# Shaping a nanobody against a bacterial tRNA methyltransferase

We start with a 113-residue nanobody that lays its CDR2 loop along a strand of its target, a bacterial protein of the tRNA (uracil-5-)-methyltransferase family, or possibly one domain of it. Every structure and binding outcome here is computed, and none is measured.

The target: MSADDIRALGAFDKFLIDPPREGALAVSKALADIAQSGEGPLPRRIVYVSCNPSTLARDAGLLVHEAGYRLKGAGVVNMFPHTSHVESIALFERD

The starting nanobody: QVQLQESGGGLVQPGGSLRLSCAASGTTINREIVGWYRQAPGKERELVASILGRNTLAYAESVEGRFTISRDNVKNTLYLQMNSLKPEDTAMYYCRDGEFQSWGQGTQVTVSS

In silico complex, binder last:
């Protein structure tokens, strides 16, 4: 996934990203590249579903500090209350 | 060379639902970027929804929360589930395979009371 792949879509408003444990480094970098170049569309809202707090934190850093998003909310979903099966959901917004 | 055939369009009342299908032949539709676009009369073709890679979905603002894109790689088919349809959704709907820059022939969706 590159910035050119995102540019080819045309106009859109929302990304839903549900990456594997390794995270979404490629799409996060591609969005940062578009934001820094000013060439191409950026979603106003990103919903990021994560099973790995470390890769979420890395990718959030790129989105916030290099792509200009604001972290609007973060939460945890426990699918089974007496287990450790937890997903993090983060909402990013950009004007 | 890939050929794409859309189906599932029709006439539906506001609030109704339709499920569009895009069957591919000649190759697989499991490339990096696939999606649905639409074009209303007198307007430019616009993105509705796309699958980018394995874990990223893109949606236009106008369809968010109402439309769901999915694919079945075994059947080599891309889907668009359309719920809570509005007259503004009236358009010819096309699927696209970004790897080959191929378009289908389109399927008409008409939402009218």
């Amino acid at each position: 996934m590159s910035a050119d792949d995102i540019r080819a879509l045309g106009a859109f408003d929302k990304f839903l990203i549900d990456p594997p444990r390794e995270g979404a480094l490629a799409v996060s970098k591609a969005l940062a590249d578009i934001a820094q170049s000013g060439e191409g569309p950026l979603p106003r809202r990103i919903v990021y579903v994560s099973c790995n707090p470390s890769t979420l934190a890395r990718d959030a850093g790129l989105l916030v500090h290099e792509a200009g998003y604001r972290l609007k909310g973060a939460g945890v979903v426990n699918m089974f209350p007496h287990t450790s099966h937890v997903e993090s959901i983060a909402l990013f917004e950009r004007d | 060379q890939v050929q794409l055939q859309e189906s599932g369009g029709g006439l539906v009342q506001p609030g109704g639902s339709l499920r569009l299908s895009c069957a591919a032949s000649g190759t697989t539709i499991n490339r990096e970027i696939v999606g649905w676009y639409r074009q209303a009369p007198g307007k430019e073709r616009e993105l509705v929804a796309s699958i980018l890679g394995r874990n990223t979905l893109a949606y236009a603002e106008s369809v968010e929360g109402r439309f769901t894109i999915s694919r079945d790689n075994v059947k080599n088919t891309l889907y668009l589930q359309m719920n809570s349809l509005k007259p503004e959704d009236t358009a010819m709907y096309y699927c696209r395979d970004g790897e080959f820059q191929s378009w289908g022939q389109g399927t008409q969706v008409t939402v009218s009371s």

Numbering runs sequentially along each chain, not by an antibody scheme. The binder's Asn55, Leu57 and Tyr59 pair backbone to backbone with the target's Asp18, Leu16, Lys14 and Asp13. Nearby binder side chains cover the target's Met1, Leu9, Phe12 and Phe15. Each trial edits the working design, meaning the best so far.

## Trial 1: Glu32Tyr, Ser50Glu, Arg96Asn

The binder's Glu32 grazes the target's Met1 and Asp5, Ser50 brushes Leu9, and Arg96, in CDR3, hydrogen-bonds to the backbone of Ala8. With these edits, predicted affinity falls sharply, and no reliable pose emerges. A charge beside greasy Leu9 or the loss of arginine's reach could be responsible.

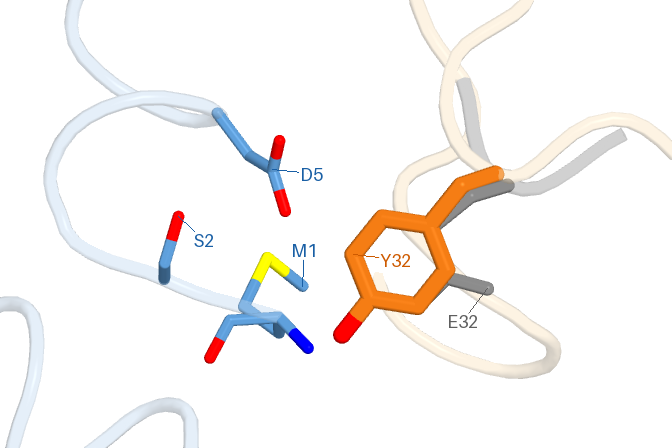
Glu32Tyr on the earlier pose near Met1, Ser2 and Asp5, with the old side chain gray, the new one orange and target residues blue. Dashes in these pictures mark polar contacts in a single prediction; the description keeps to bonds found in a majority of the models.

## Trial 2: Glu32Lys, Arg54Glu, Gln101Gly

Glu32, in CDR1, lies at the edge of the target's Met1 and Asp5, while Arg54 in CDR2 and Gln101 in CDR3 have no lasting contacts. Introduced together, these edits improve predicted binding, and all three enter the working design. None of the new residues holds a steady contact, so contacts don't explain the gain. Removing a negative charge near Asp5 may help, but no edit is tested alone.

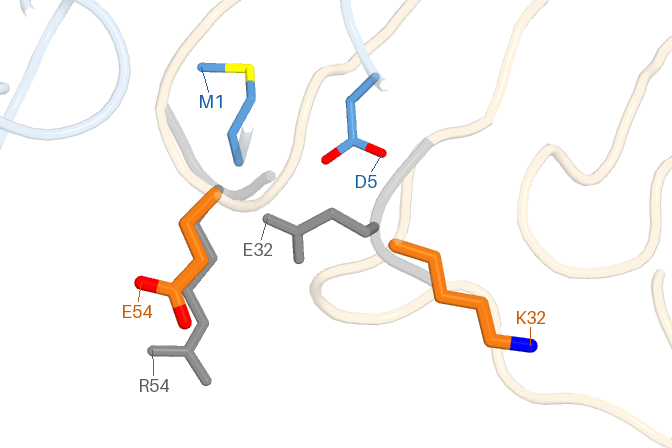
Glu32Lys and Arg54Glu, with the target's Met1 and Asp5.

## Trial 3: Leu52Arg, Asn55Tyr, Tyr59Ile

In CDR2, Leu52 nestles against the target's Met1, Leu9 and Phe15. Asn55 pairs with Asp18 and touches Pro19, and Tyr59 pairs with Asp13 and Lys14. This variant is expected to lose much of its affinity, and its placement is uncertain. Arginine's charge in a hydrophobic patch is one suspect.

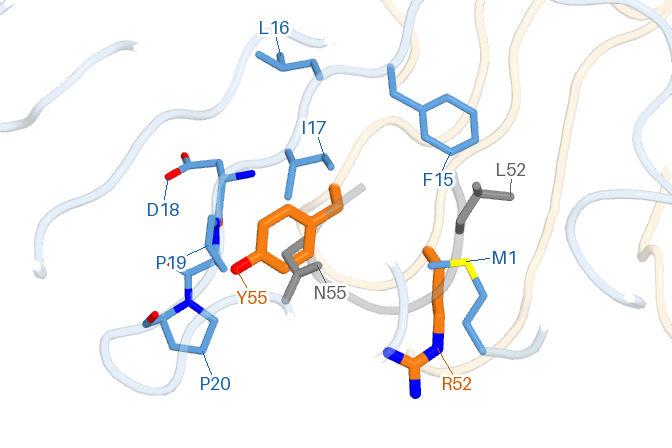
Leu52Arg and Asn55Tyr on the earlier pose, near Met1, Phe15, Asp18 and Pro19.

## Trial 4: Leu52Gln

Here only Leu52 changes, at its seat among the target's Met1, Leu9 and Phe15. Our model estimates that binding is greatly diminished, and it cannot settle on a pose. Glutamine is roughly leucine's size, so the likely problem is burying a polar amide among nonpolar groups.

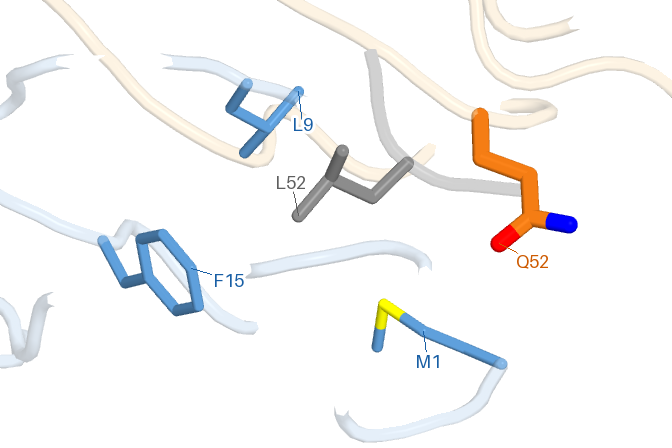
Leu52Gln on the earlier pose, with Met1, Leu9 and Phe15.

## Trial 5: Leu52Tyr, Asn55Thr, Leu57Tyr

Alongside Leu52 on the hydrophobic patch and Asn55 at the target's Asp18, we change Leu57, which both pairs with and rests on Leu16. In prediction, this binder badly underperforms the working design, with no dependable pose. The two rings may be too bulky, though threonine could contribute.

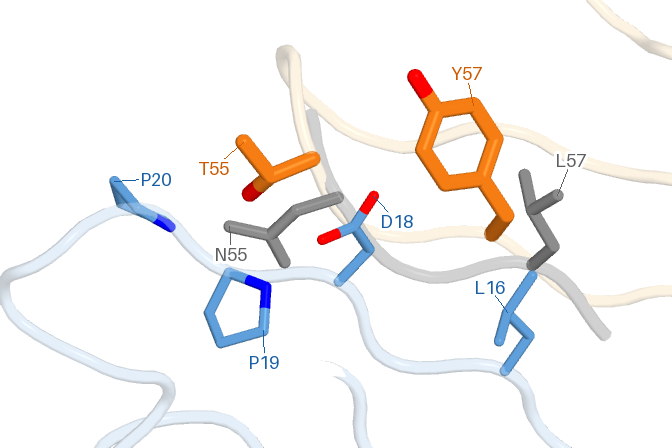
Asn55Thr and Leu57Tyr, with Leu16, Asp18, Pro19 and Pro20.

## Trial 6: Tyr59Gly

Tyr59 bonds through its backbone to the target's Asp13 and Lys14. Against the working design, the glycine variant loses heavily on computed affinity and has no clear docking position. Glycine can make the same backbone bonds, so the ring probably matters indirectly, by steadying the binder's strand.

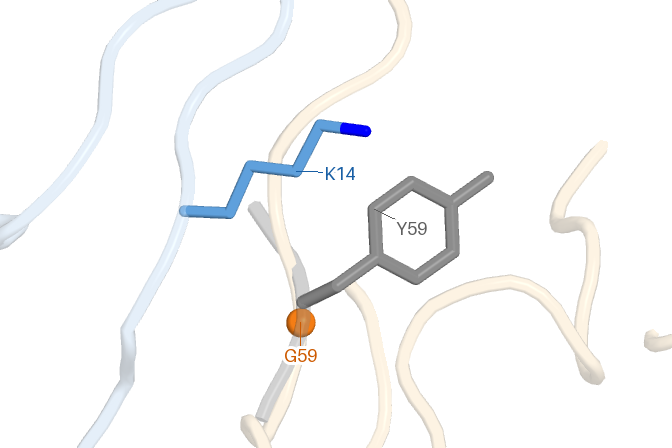
Tyr59Gly on the earlier pose, beside Lys14.

## Trial 7: Thr56Trp, Ala58Phe, Tyr59Leu

The binder's Thr56 and Ala58 both lean on the target's Phe15, and Tyr59 continues the strand pairing. With this trio, modelled affinity drops steeply and the pose becomes doubtful. Large rings replacing small side chains may force the strands apart, but losing Tyr59 could suffice.

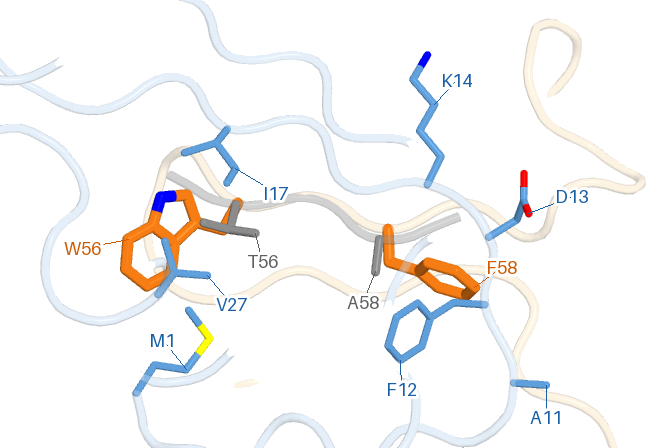
Thr56Trp and Ala58Phe on the earlier pose, near Phe12, Lys14, Ile17 and Val27.

## Trial 8: Leu52Tyr, Asn55Met, Leu57Trp

We return to the binder residues facing the target's Phe15 patch, Asp18 and Leu16, respectively. These replacements severely impair predicted binding and leave no trustworthy complex. All three are larger, which suggests that extra hydrophobic surface is little use without room for it.

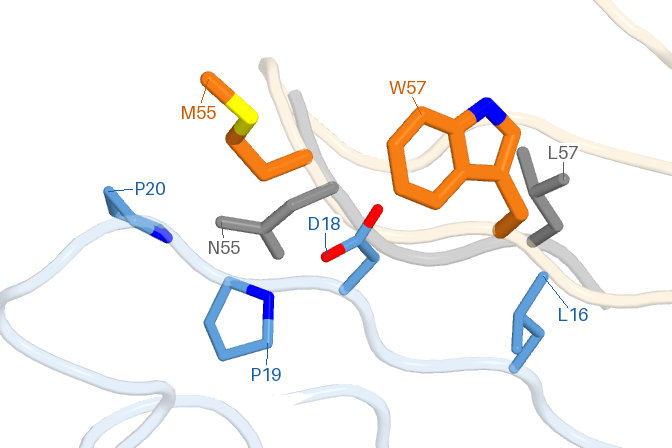
Asn55Met and Leu57Trp, with Leu16, Asp18, Pro19 and Pro20.

## Trial 9: Val34Met

Val34, in CDR1, has no regular contact with the target. The methionine variant is expected to keep about the same affinity, and the working design retains valine. Methionine makes no steady contact either, which probably explains the tolerance.

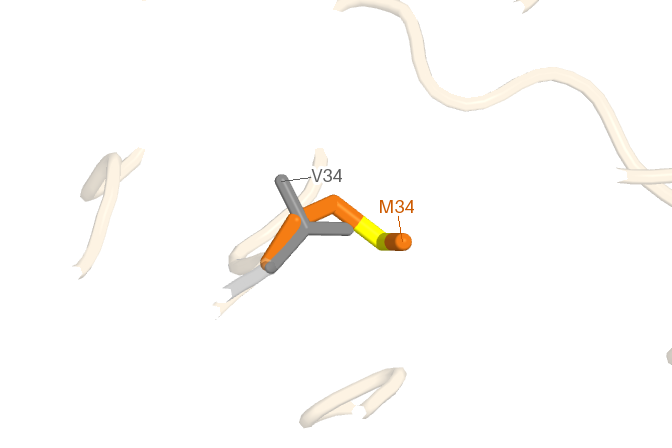
Val34Met, with no target residue close enough to draw.

## Trial 10: Ile33Lys

Next door, Ile33 rests against Asp5 in a target helix. Our model estimates far weaker binding with lysine, and no pose is convincing. A salt bridge looks plausible on paper, but isoleucine's compact shape may matter more than the opposing charge.

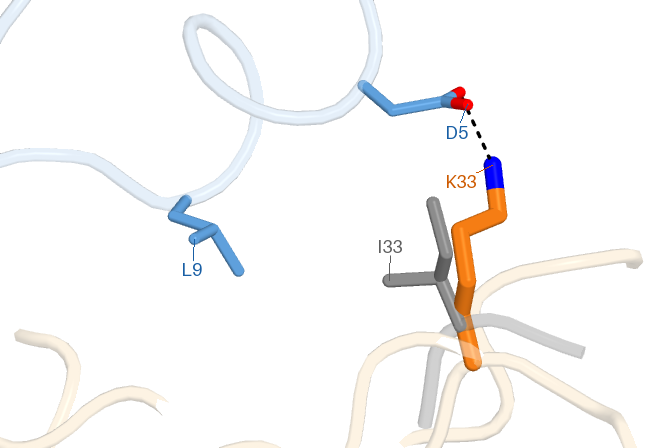
Ile33Lys, with Asp5 and Leu9.

## Trial 11: Ala58Gly

Ala58 sets its methyl group against the target's Phe15. Without it, the binder is predicted to fall far behind the working design, and its position is unresolved. Glycine probably leaves a gap and loosens the strand.

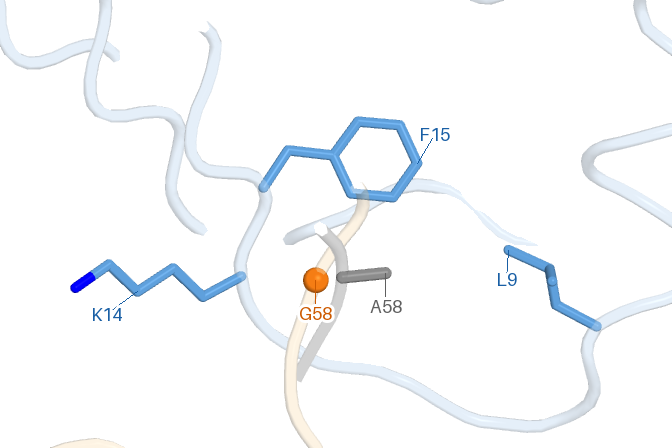
Ala58Gly on the earlier pose, with Leu9, Lys14 and Phe15.

## Trial 12: Ile33Leu

Now Ile33, the contact with the target's Asp5, becomes its isomer. The variant loses by a wide margin on predicted affinity, without a secure pose. Since leucine and lysine both fare poorly, hydrophobicity seems insufficient, and isoleucine's branch near the backbone may be what fits.

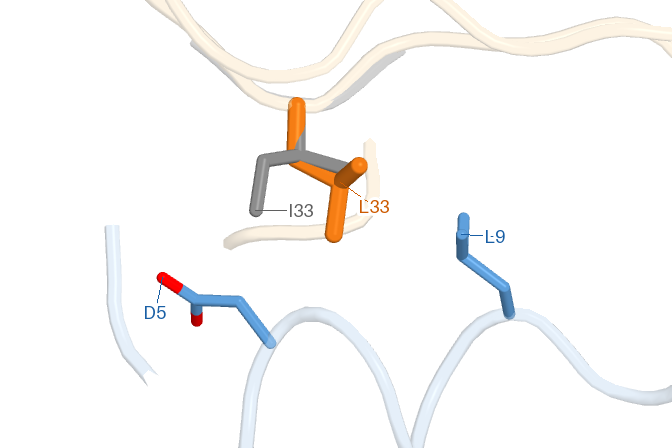
Ile33Leu, with Asp5 and Leu9.

## Trial 13: Leu52Tyr, Thr56Asn, Leu57Tyr

Leu52 and Thr56 share the target's Phe15, while Leu57 lies on Leu16. Computed affinity falls a long way, and no reliable arrangement appears. Tyrosine at 52 recurs in three poor variants, hinting at crowding, but it never appears alone.

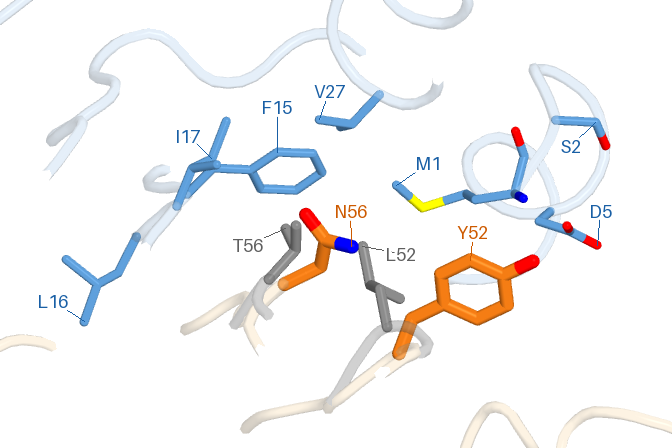
Leu52Tyr and Thr56Asn on the earlier pose, near Met1, Phe15, Ile17 and Val27.

## Trial 14: Leu52Ile, Asn55Gly, Leu57Tyr

Leu52 covers the target's hydrophobic patch, Asn55 meets Asp18 and Pro19, and Leu57 meets Leu16. These edits strongly impair predicted binding, although a pose survives. Ile52 and Tyr57 keep their predecessors' partners, Gly55 keeps its backbone bond but loses Pro19, and Thr56 gains Val27. Such modest shifts hardly explain the drop, so the same partners may conceal a poorer fit.

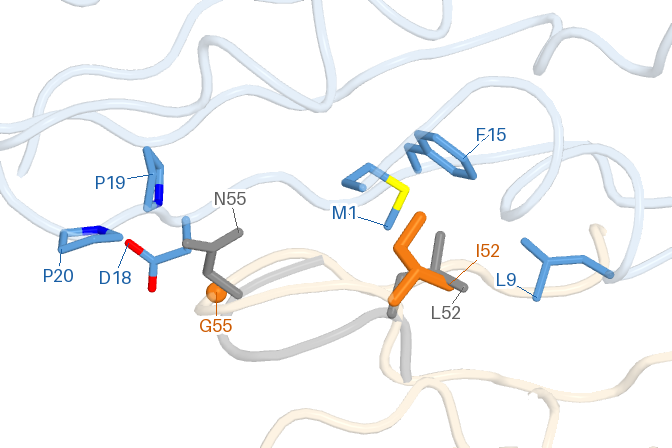
Asn55Gly and Leu52Ile, with Met1, Leu9, Phe15, Asp18 and Pro19.

## Trial 15: Ile33Phe, Ser50His, Thr56Tyr

Ile33 touches the target's Asp5, Ser50 skims Leu9, and Thr56 contacts Phe15. The variant is expected to lose a great deal of affinity, and its docking is ambiguous. Three new rings may overfill the interface, though losing Ile33 alone could account for it.

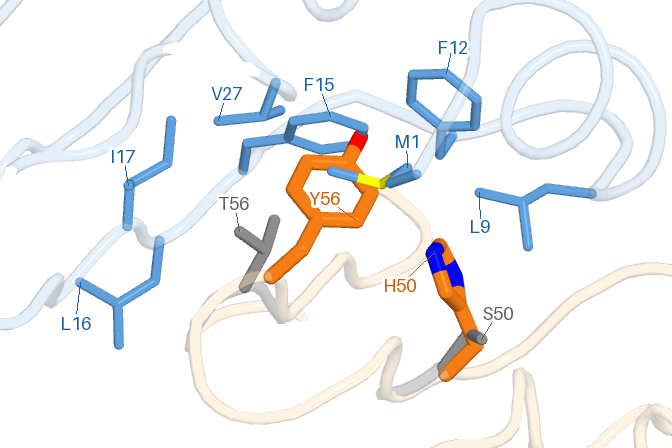
Thr56Tyr and Ser50His on the earlier pose, near Leu9, Phe12, Phe15 and Ile17.

## Trial 16: Gly53Pro

Gly53 sits in CDR2 without a stable target contact. Our model estimates that proline boosts binding, and it joins the working design. Pro53 touches the target's Met1, while the neighbouring Glu54 now meets Ala24 and hydrogen-bonds to the backbone of Leu25 and Ala26. The binder gives up Asn55's contact with Pro19 and Glu64's salt bridge to Lys14. Proline probably stiffens the loop and aims Glu54 at the start of a helix, where free backbone amides welcome a negative charge.

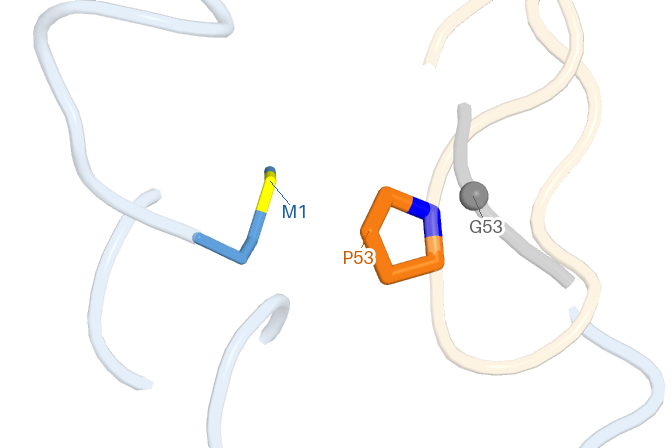
Gly53Pro, beside Met1.

## Trial 17: Ser50Ile, Ala58Leu, Tyr59Ser

Ser50 lightly touches the target's Leu9, Ala58 abuts Phe15, and Tyr59 pairs with Asp13 and Lys14. This binder is predicted to trail the working design badly, with no firm pose. Crowding at 50 and 58 is plausible, as is a strand weakened by losing tyrosine.

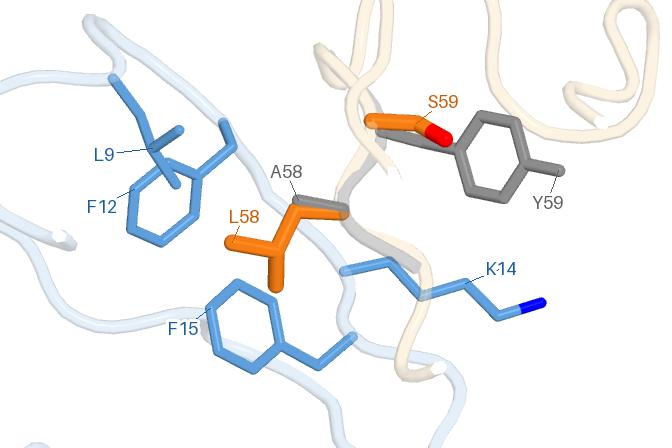
Ala58Leu and Tyr59Ser on the earlier pose, with Leu9, Phe12, Lys14 and Phe15.

## Trial 18: Ser50Thr, Leu52Ala, Glu54Tyr

Ser50 and Leu52 face the target's Leu9 patch, and Glu54 lies along Ala24, Ala26 and Val27, bonding to the backbone from Leu25 to Val27. The variant loses decisively on modelled affinity and cannot be placed with assurance. Alanine probably underfills the patch, and tyrosine lacks the carboxylate suited to the helix end.

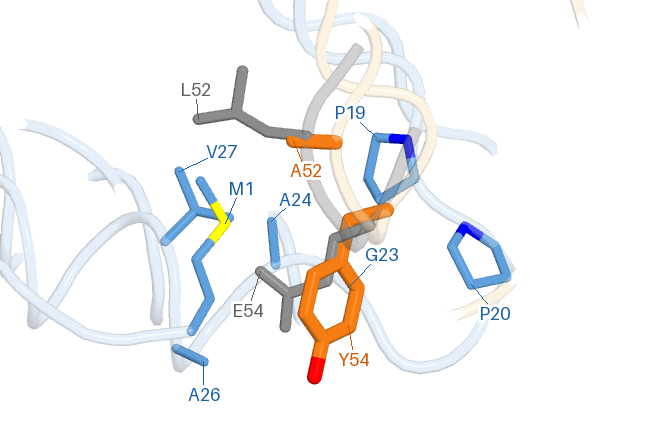
Glu54Tyr and Leu52Ala, with Met1, Ala24, Ala26 and Val27.

## What this target wants

The best design comes from trial 16 and carries Glu32Lys, Gly53Pro, Arg54Glu and Gln101Gly. It is predicted to bind far better than the start, with a confidently modelled interface.

Its sequence: QVQLQESGGGLVQPGGSLRLSCAASGTTINRKIVGWYRQAPGKERELVASILPENTLAYAESVEGRFTISRDNVKNTLYLQMNSLKPEDTAMYYCRDGEFGSWGQGTQVTVSS

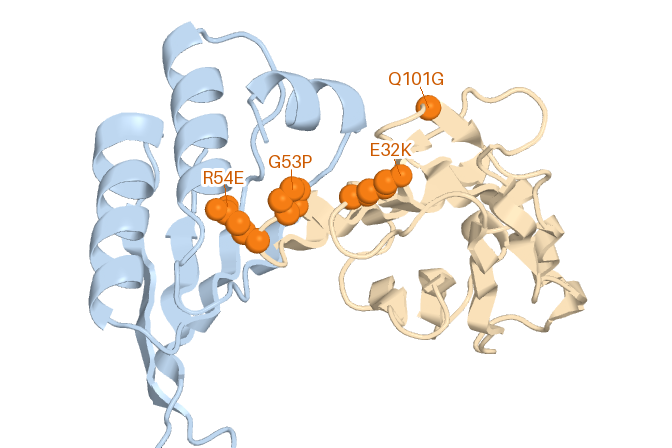
The final complex, with the target pale blue, the binder pale orange and side chains that differ from the start as orange spheres.

The predictions favor keeping the binder's strand from Asn55 to Tyr59 paired with the target's Asp13 to Asp18. Single edits support a nonpolar Leu52 on the hydrophobic patch, a small Ala58 against Phe15, tyrosine at 59 and a branched Ile33 by Asp5. Evidence for Ser50, Asn55, Thr56 and Leu57 comes only from combined edits.

They also favor a rigid Pro53, with an acidic Glu54 reaching the target's helix at Leu25 to Val27. The binder's framework completes the modelled interface: Tyr37 and Leu47 meet Leu9, and Glu61 and Glu64 form salt bridges with Arg44 and Arg45, though both lie near the like-charged Asp13.

What the predictions discourage is polarity at 52, glycine at 58 or 59 and, less certainly, added bulk along the paired strand. Here the predicted gains come from residues with little or no initial contact, while the close-fitting core stays as it is.